# Antibody variants against TolA

The starting design was an antibody Fv modelled against TolA, a cell envelope integrity protein from Gammaproteobacteria. Its heavy chain lay along a target strand and the nearby loops, and reached over to a helix that the light chain also held. None of these antibodies was made or assayed, so all structures and binding effects are predictions.

Target sequence: MEAERAAEQAGQRRPESVSSSASGADINNYVNTIRATIQRRLDASKYAGQRCSLTLHLSRDGTVQAVDHLTGDDNLCNDALAAIYEIDKFPSPPSDGVYAVFKDATLSLRL

Starting design: VH: EVQLVQSGAEVKKPGSSVKVSCKASGYTSTYAYMHWVRQAPGQGLEWIGEISIEYGDTKYNQKFKDRATLTVDKSTSTAYMELSSLRSEDTAVYYCARAEGVHNRGIFEVWGQGTLVTVSS VL: DIQMTQSPSSVSASVGDRVTITCKASQSVRSFLAWYQQKPGKSPKLLIYKAGTLGSGVPSRFSDSGSGTDFTLTISSLQPEDFATYFCQQSYSTQYTFGGGTKVEIK

Predicted starting complex, target first:
Amino acid sequence: MEAERAAEQAGQRRPESVSSSASGADINNYVNTIRATIQRRLDASKYAGQRCSLTLHLSRDGTVQAVDHLTGDDNLCNDALAAIYEIDKFPSPPSDGVYAVFKDATLSLRL
Amino acid sequence: EVQLVQSGAEVKKPGSSVKVSCKASGYTSTYAYMHWVRQAPGQGLEWIGEISIEYGDTKYNQKFKDRATLTVDKSTSTAYMELSSLRSEDTAVYYCARAEGVHNRGIFEVWGQGTLVTVSS
Amino acid sequence: DIQMTQSPSSVSASVGDRVTITCKASQSVRSFLAWYQQKPGKSPKLLIYKAGTLGSGVPSRFSDSGSGTDFTLTISSLQPEDFATYFCQQSYSTQYTFGGGTKVEIK
């Protein structure tokens, strides 16, 4: 069974053309990493029920390039923006495919 | 090094509009913001709004959001501020000011020379 | 909006004097405060930002202190070129606001 190729092909990788694509799971994992990095700098008790949506533009190495389209509750948005300024550099996108999708993606924060 | 050169002084009648230009020269970051700030004679500074040079996203001082329009022409490195429905209290020097990147967003590092707009009947 | 209240509105001082200007925010701006100098007929010039970072070419006699709501600008030994108006400005909120200014004049 080809599904057992991971065991049968211990150490074999799928063809590079297949492995070069970003999956929805990889993108979601990276979005969650970014959100968690911001949220660790925020006091969740201050923002119960508040929301902030923003677009975070990153360079390929994870450096903040711009933050725009901020909408939501002012207190959360101001503190989120302050946290982003203080972070400056996020964990790098894990692949070029993830970077290509994420670089203009909207990030929603809800605490 | 960035320099900002603004259009010349204007005299306007109440109810009209004015469009002030601000041309950037020298190196400019594609992720910079342009700000507009005014100063009435003998008065303090008042922020009007900002525009992201690369993305065109705008944010306005709520006082001006219904009358001010910020735009950028990237091909000429020129930002514009249009203020409509002018009143005598809009008489001021209008400055463009530039911040570089998100780290210095809202920090006015480089200023234009200012444009006097006089609103009188 | 976050109101920025400067005091005094003016100060008369002599060359060599220590000058202190205060700026109070109506709510915490953390460390997101900048100071500008403006001479008559000229554009403002950035002096200090992010509470303590000197702008390019700014002499070390300029310093600030504070965080949260209460900030001061200090000129340790006033020079003839320091007679100007000084403004504080918060960049914590994206509704950026300035203090009303403090004019430093020759005594």
């Amino acid at each position: 069974m080809e599904a057992e190729r991971a065991a049968e092909q211990a150490g074999q990788r799928r063809p590079e053309s297949v492995s070069s694509s970003a999956s929805g799971a990889d993108i979601n994992n990276y979005v969650n990493t970014i959100r968690a990095t911001i949220q660790r700098r925020l006091d969740a008790s201050k923002y119960a029920g508040q929301r902030c949506s923003l677009t975070l533009h990153l360079s390929r190495d994870g450096t903040v390039q711009a933050v725009d389209h901020l909408t939501g509750d002012d207190n959360l948005c101001n503190d989120a923006l302050a946290a982003i300024y203080e972070i400056d550099k996020f964990p790098s996108p894990p692949s070029d495919g993830v970077y290509a999708v994420f670089k203009d993606a909207t990030l929603s924060l809800r605490l | 090094e960035v320099q900002l050169v603004q259009s010349g002084a204007e005299v306007k009648k109440p109810g009209s509009s004015v469009k002030v230009s601000c041309k950037a020269s020298g190196y400019t970051s594609t992720y910079a913001y342009m700000h507009w700030v005014r100063q009435a004679p003998g008065q303090g500074l008042e922020w009007i709004g900002e525009i992201s040079i690369e993305y065109g996203d705008t944010k306005y001082n709520q006082k001006f959001k219904d009358r001010a329009t910020l735009t950028v022409d990237k091909s000429t490195s020129t930002a514009y501020m249009e203020l409509s429905s002018l009143r005598s209290e809009d008489t001021a020097v209008y400055y463009c000011a530039r911040a570089e990147g998100v780290h210095n967003r809202g920090i006015f590092e480089v200023w234009g020379q200012g444009t006097l707009v006089t609103v009188s009947s | 909006d976050i109101q920025m209240t400067q005091s005094p509105s003016s100060v008369s001082a002599s060359v060599g004097d220590r000058v202190t200007i205060t700026c109070k925010a109506s709510q915490s701006v953390r460390s997101f405060l900048a100071w500008y100098q403006q001479k008559p007929g000229k554009s403002p010039k950035l002096l200090i930002y992010k509470a303590g970072t000197l702008g390019s070419g700014v002499p070390s006699r300029f310093s600030d202190s504070g965080s949260g709501t209460d900030f001061t600008l200090t000129i340790s030994s006033l020079q003839p070129e320091d007679f100007a108006t000084y403004f504080c400005q918060q960049s914590y909120s994206t509704q950026y606001t300035f203090g009303g200014g403090t004019k430093v004049e020759i005594k």

Residues are numbered sequentially along each chain, not by an antibody scheme. Heavy-chain Y31, Y33, Y55 and D57, in the binding loops CDR-H1 and CDR-H2, lined the target from Q65 to H69. From CDR-H3, heavy-chain V102, H103 and R105 reached target V64, V67, Y85 and D88. Light-chain R30, F32 and Y92 faced the helical region around target N78, D79 and A82.

Step 1. Light-chain Y92→H replaced a CDR-L3 tyrosine that rested against target N78 and hydrogen-bonded to D79. The variant was expected to be a much weaker binder than the starting design. It could not be placed reliably on the target, so its contacts are unknown, but histidine may be too short to serve both helix residues.

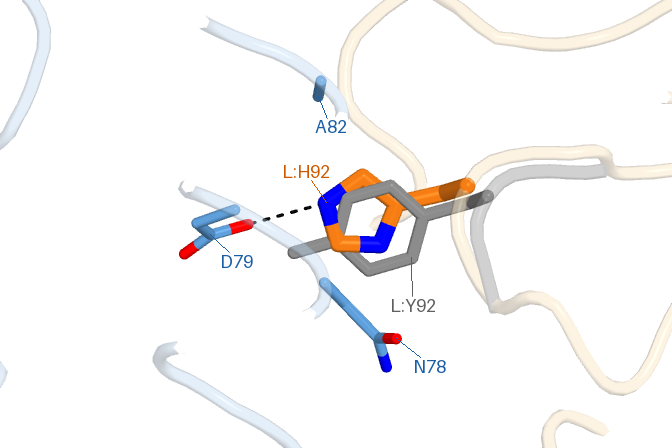
Light-chain Y92→H near target N78, D79 and A82, with the old side chain gray, the new one orange and target residues blue. Each close-up shows one of several predicted models, with close polar atoms joined by dashes; the discussion ignores those that don't recur across predictions.

Step 2. Heavy-chain R105→Y changed an arginine that hydrogen-bonded to the backbone of target V67 and leaned on Y85. The calculation disfavored it. Tyrosine kept the Y85 contact, but both it and heavy-chain Y33 lacked a bond to the V67 backbone, suggesting that packing alone was not enough here.

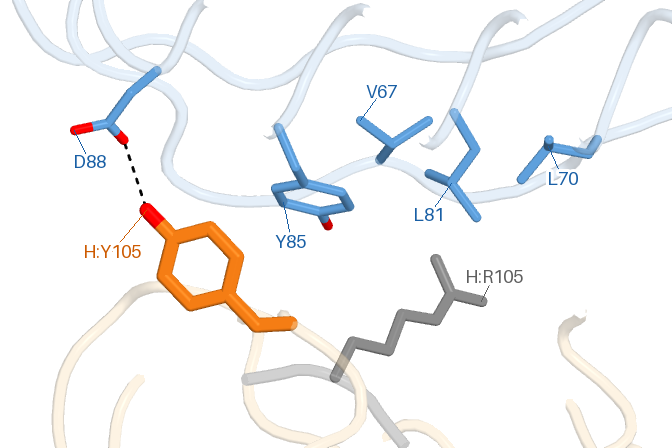
Heavy-chain R105→Y with target V67, L81 and Y85.

Step 3. Heavy-chain V102→P came with light-chain R30→I. The valine had nestled against target V64 and Y85, while the CDR-L1 arginine formed salt bridges with target D79 and E86. The pair was predicted to impair binding severely. No dependable model of the complex emerged. Proline may have distorted CDR-H3, and isoleucine cannot form salt bridges, but the two effects could not be separated.

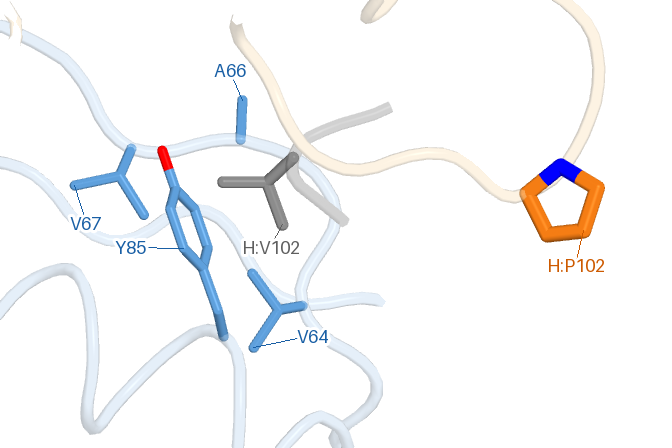
Heavy-chain V102→P, overlaid on the earlier pose, with target V64 and Y85.

Step 4. Heavy-chain S52→D and light-chain T94→W altered two peripheral residues: the serine grazed target D68, and the threonine grazed target N78 and L81. Together they were predicted to be harmful, and the binding position was uncertain. The new aspartate might have repelled D68, or the tryptophan might have crowded the helix.

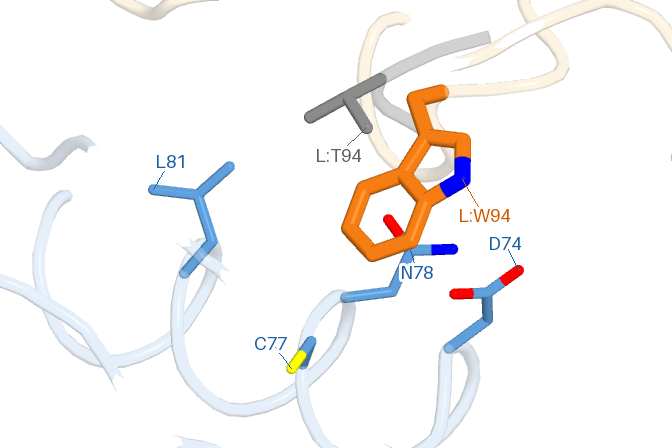
Light-chain T94→W beside target N78 and L81.

Step 5. Heavy-chain Y33→F and D57→K were tried together. Y33 had hydrogen-bonded to the target V67 backbone, while D57 lay against target D68 and H69 and bonded to the H69 backbone. The calculation strongly disfavored the combination and gave no trustworthy contacts. Lysine would seem to suit the acidic D68, but phenylalanine lacks the bonding hydroxyl, and that loss or lysine's length may have outweighed any benefit.

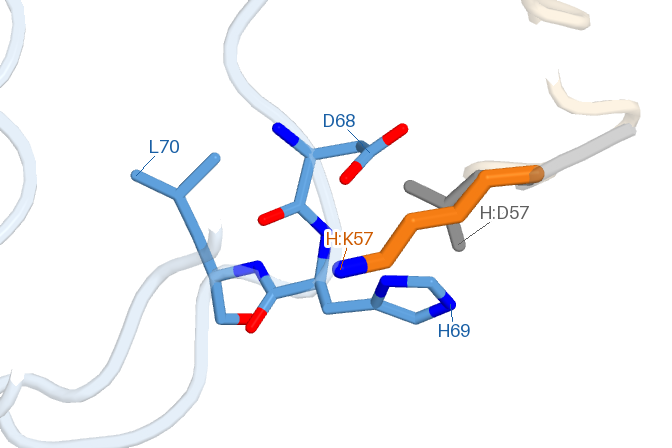
Heavy-chain D57→K, overlaid on the earlier pose, with target D68, H69 and L70.

Step 6. Heavy-chain Y33→W enlarged the residue bonded to target V67, while light-chain F32→A removed a CDR-L1 ring that rested on target A82. A far weaker binder was expected. Its placement was unreliable, so a poor fit of tryptophan against the strand and lost packing on the helix both remained possible causes.

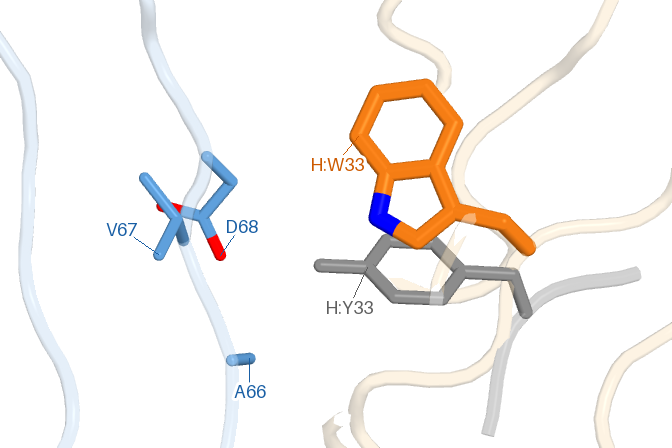
Heavy-chain Y33→W next to target A66, V67 and D68.

Step 7. Light-chain Y92→R put a positive charge where tyrosine had met target N78 and D79. This was predicted to impair binding. Although arginine could in principle pair with D79, no convincing arrangement was found, and a flexible side chain may be a poor substitute for the ring.

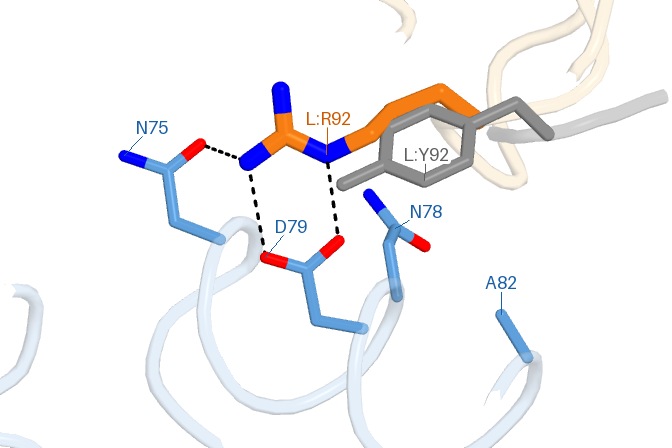
Light-chain Y92→R among target N75, N78, D79 and A82.

Step 8. Heavy-chain R105→I placed a branched hydrocarbon where arginine had spanned target V67 and Y85. The mutation was predicted to be harmful. The new contacts could not be established, but isoleucine's side chain cannot donate a hydrogen bond, so the link to the V67 backbone was presumably lost.

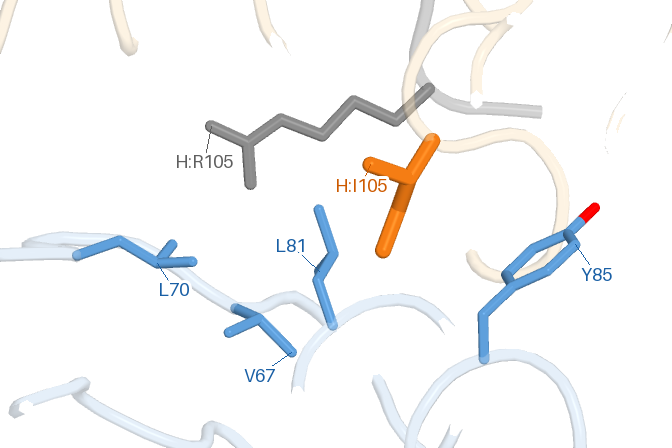
Heavy-chain R105→I with target V67, L70, L81 and Y85.

Step 9. Heavy-chain V102→M and R105→A changed two residues that lay against target Y85, the first also touching V64 and the second bonding to V67. The variant was strongly disfavored by the calculation, which left its position unresolved. Losing arginine probably contributed, given steps 2 and 8, though methionine's share was unknown.

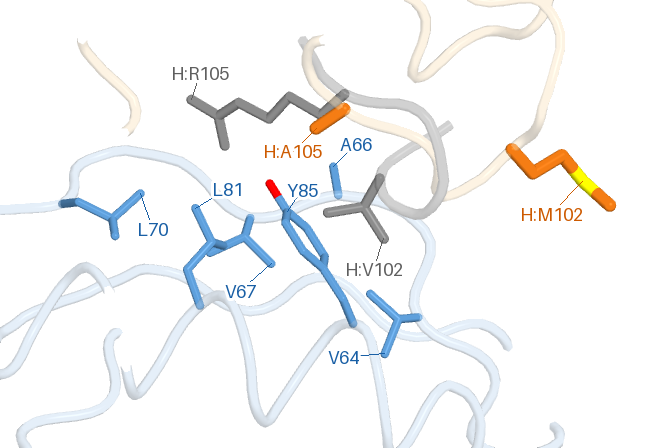
Heavy-chain V102→M and R105→A, overlaid on the earlier pose, with target V64, V67 and Y85.

Step 10. Light-chain Y92→L exchanged the tyrosine on target N78 and D79 for a purely hydrophobic residue. The result was expected to be a weaker binder, and it had no well-defined placement. With histidine and arginine also disfavored, this position seemed to need tyrosine's combination of ring and far-reaching hydroxyl.

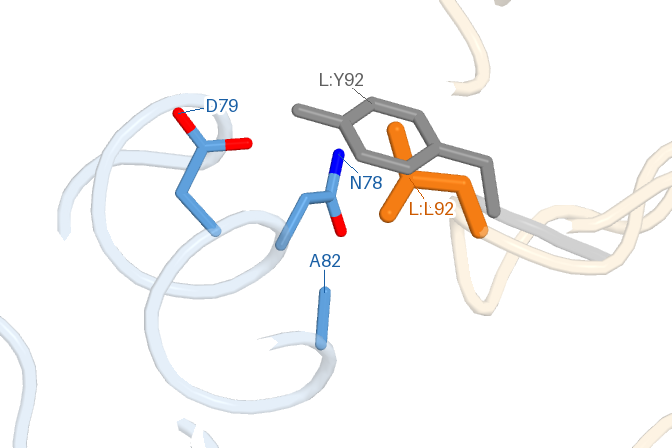
Light-chain Y92→L facing target N78, D79 and A82.

Step 11. Heavy-chain H103→K replaced a histidine that touched and hydrogen-bonded to D88, in a target loop. It was predicted to improve binding over the starting design. Lysine stayed against D88 and formed a salt bridge with it, although heavy-chain V102 lost its packing on target V64. Histidine is mostly uncharged at neutral pH, so a full positive charge probably suited the aspartate better. This became the best design so far, and K103 was carried forward.

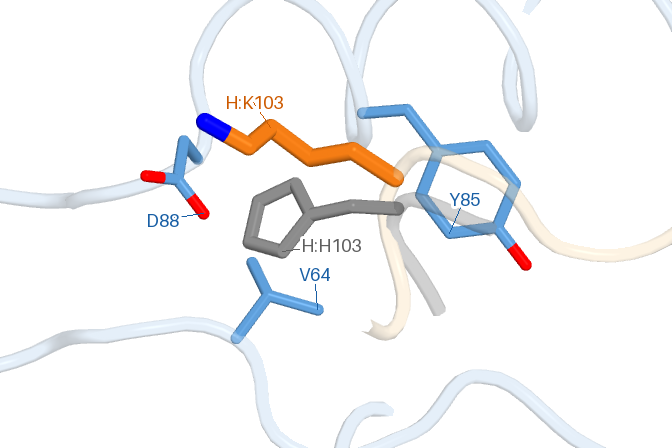
Heavy-chain H103→K with target V64, Y85 and D88.

Step 12. Heavy-chain Y33→N and Y55→Q swapped two rings for amides. In the best design so far, Y33 bonded to target D68 and the V67 backbone, and Y55 covered target H57, Q65 and A66. The pair was predicted to be very harmful. The antibody shifted, leaving N33 without a stable contact and Q55 only brushing target D68 and H69, while heavy-chain D57 lost its packing on both. The smaller side chains probably could not hold this part of the antibody against the strand.

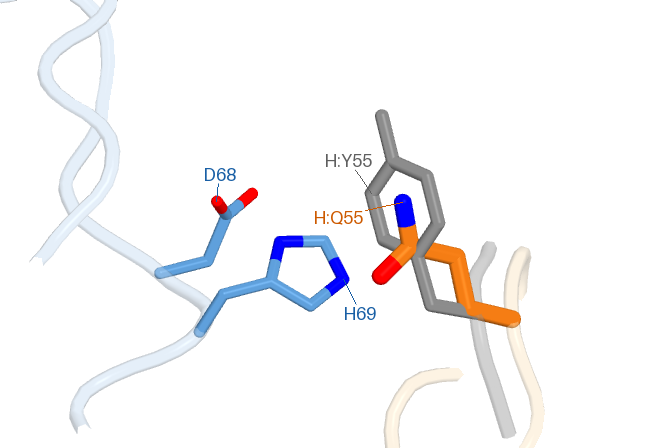
Heavy-chain Y55→Q near target D68 and H69, with the earlier binder overlaid on the variant's pose.

Step 13. Heavy-chain R105→K kept the charge of a residue that now hydrogen-bonded to target Y85 as well as the V67 backbone. Compared with the best design so far, it was disfavored by the calculation. Lysine still lay against Y85 but made neither bond, while heavy-chain V102 regained target V64. Arginine's broad guanidinium group, with its several hydrogen-bond donors, apparently offered something that charge alone did not.

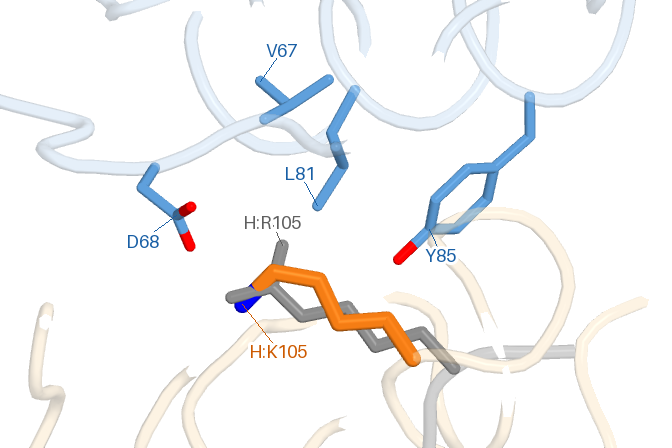
Heavy-chain R105→K beside target V67, D68 and Y85.

Step 14. Heavy-chain V102→I added one carbon to a side chain then seated against target Q65 and Y85. This was predicted to impair binding. Isoleucine made only glancing contacts, and hydrogen bonds were lost from heavy-chain Y33 to target D68 and from heavy-chain R105 to target Y85. The extra bulk may have nudged those residues out of position.

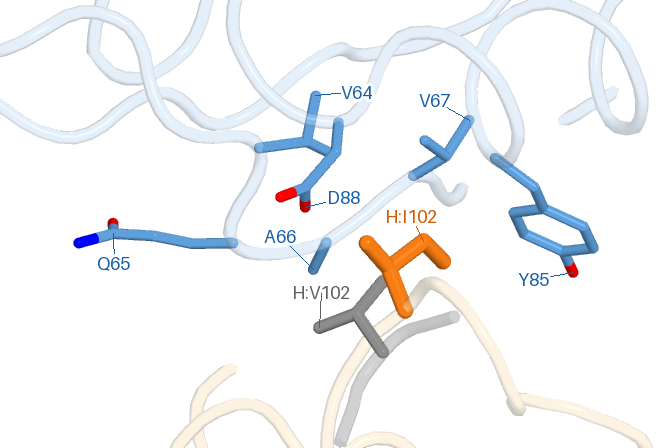
Heavy-chain V102→I among target V64, Q65, A66 and Y85.

Step 15. Heavy-chain Y55→N removed the ring lying across target H57, Q65 and A66. The variant was expected to be a weaker binder. Asparagine hydrogen-bonded to target D68 and some packing appeared elsewhere, but heavy-chain Y33 lost its bonds to target V67 and D68. The ring therefore seemed both to cover the strand surface and to help position Y33.

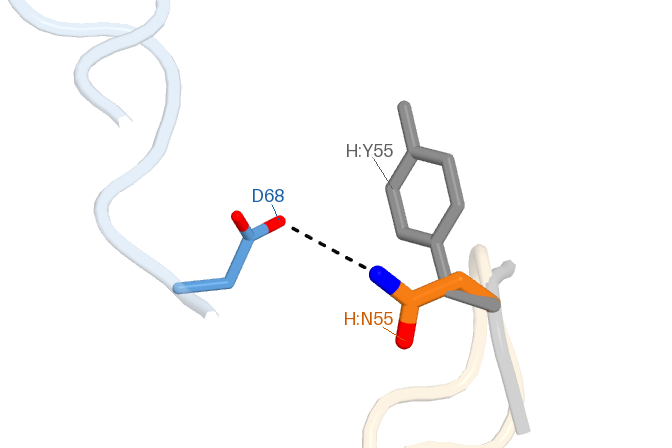
Heavy-chain Y55→N near target D68, with the earlier binder overlaid on the variant's pose.

Step 16. Heavy-chain D57→A trimmed an aspartate that touched and hydrogen-bonded to target H69 while sitting close to the like-charged target D68. The calculation favored the change. Alanine kept contact with D68 but gave up H69, and heavy-chain V102 again met target V64. Relief of charge repulsion probably outweighed the lost bond; in step 5, lysine's size or the accompanying mutation may have masked such relief. A57 joined K103 in the best design so far.

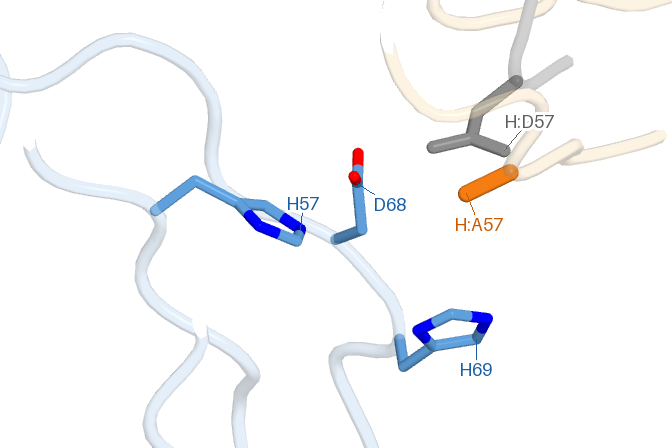
Heavy-chain D57→A with target H57, D68 and H69.

Step 17. Heavy-chain Y33→K offered a different hydrogen-bond donor in place of the tyrosine bonded to the target V67 backbone. It was predicted to impair binding greatly. Lysine preserved that bond, but heavy-chain Y55 lost its bond to target Q65 and its packing on A66, and heavy-chain V102 came off target Y85. New contacts by heavy-chain Y31 and light-chain R30 evidently did not compensate. The rigid ring may have helped organize the surrounding interface.

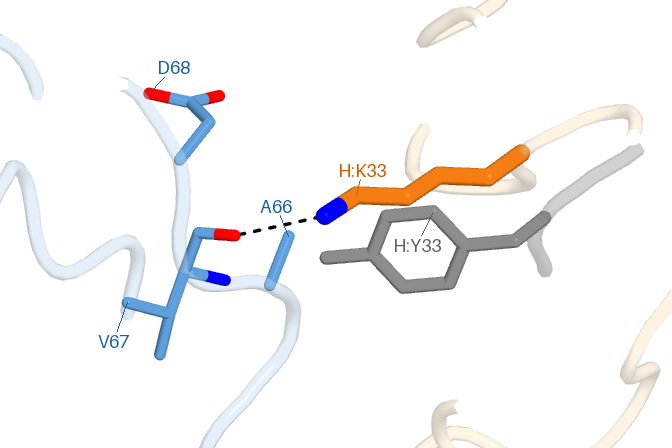
Heavy-chain Y33→K alongside target A66, V67 and D68.

Step 18. Light-chain F32→R and T94→L changed the ring on target A82 and the CDR-L3 threonine that skimmed target N78 and L81. The pair was predicted to be helpful, and both were kept. L94 settled against L81, whereas R32 only brushed target Y85. Heavy-chain Y33 gained packing on target D68, and light-chain R30 came near the like-charged target K46. The hydrophobic contact between leucines is a plausible source of the gain, but neither mutation was tried alone.

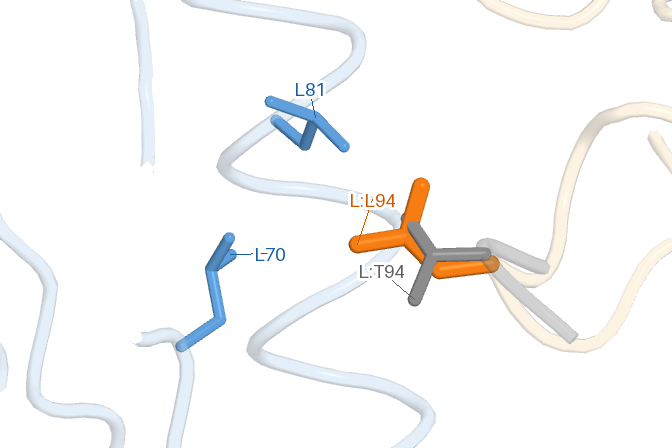
Light-chain T94→L with target L70 and L81.

The best design overall carried heavy-chain D57→A and H103→K with light-chain F32→R and T94→L. It was expected to be a much stronger binder than the starting design, and its interface was modelled with confidence.

Final design: VH: EVQLVQSGAEVKKPGSSVKVSCKASGYTSTYAYMHWVRQAPGQGLEWIGEISIEYGATKYNQKFKDRATLTVDKSTSTAYMELSSLRSEDTAVYYCARAEGVKNRGIFEVWGQGTLVTVSS VL: DIQMTQSPSSVSASVGDRVTITCKASQSVRSRLAWYQQKPGKSPKLLIYKAGTLGSGVPSRFSDSGSGTDFTLTISSLQPEDFATYFCQQSYSLQYTFGGGTKVEIK

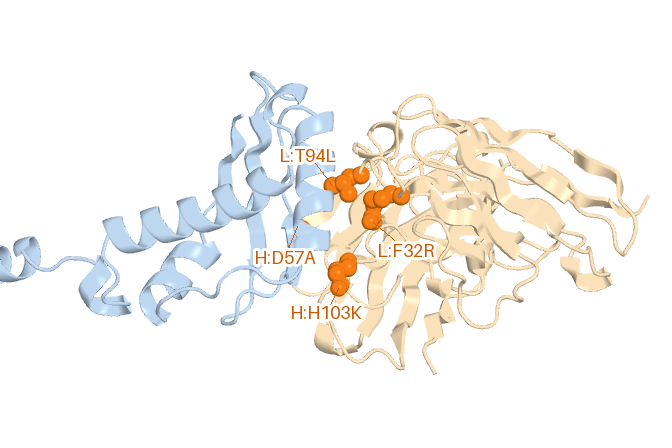
The whole final complex, with the target pale blue, the binder pale orange and side chains that differ from the start as orange spheres.

Against this target, the predictions favor a binder that holds the strand and helix together. On the strand, they favor tyrosines at heavy-chain 33 and 55, the first bonding to the target V67 backbone and the second covering H57, Q65 and A66. Arginine at heavy-chain 105 links that backbone to target Y85, with a compact valine at heavy-chain 102 nearby. On the helix, they favor tyrosine at light-chain 92 for target N78 and D79 and, less certainly, leucine at light-chain 94 for L81, assessed only alongside light-chain R32.

The target's acidic residues are predicted to prefer lysine at heavy-chain 103, opposite D88, and a small neutral residue at heavy-chain 57, beside D68. Light-chain R30 paired with target D79, though its contribution was never isolated. The calculations argue against placing an acid next to target D68, enlarging heavy-chain 102, or replacing the key tyrosines or heavy-chain R105 with residues that preserve only their charge, their packing or a hydrogen bond.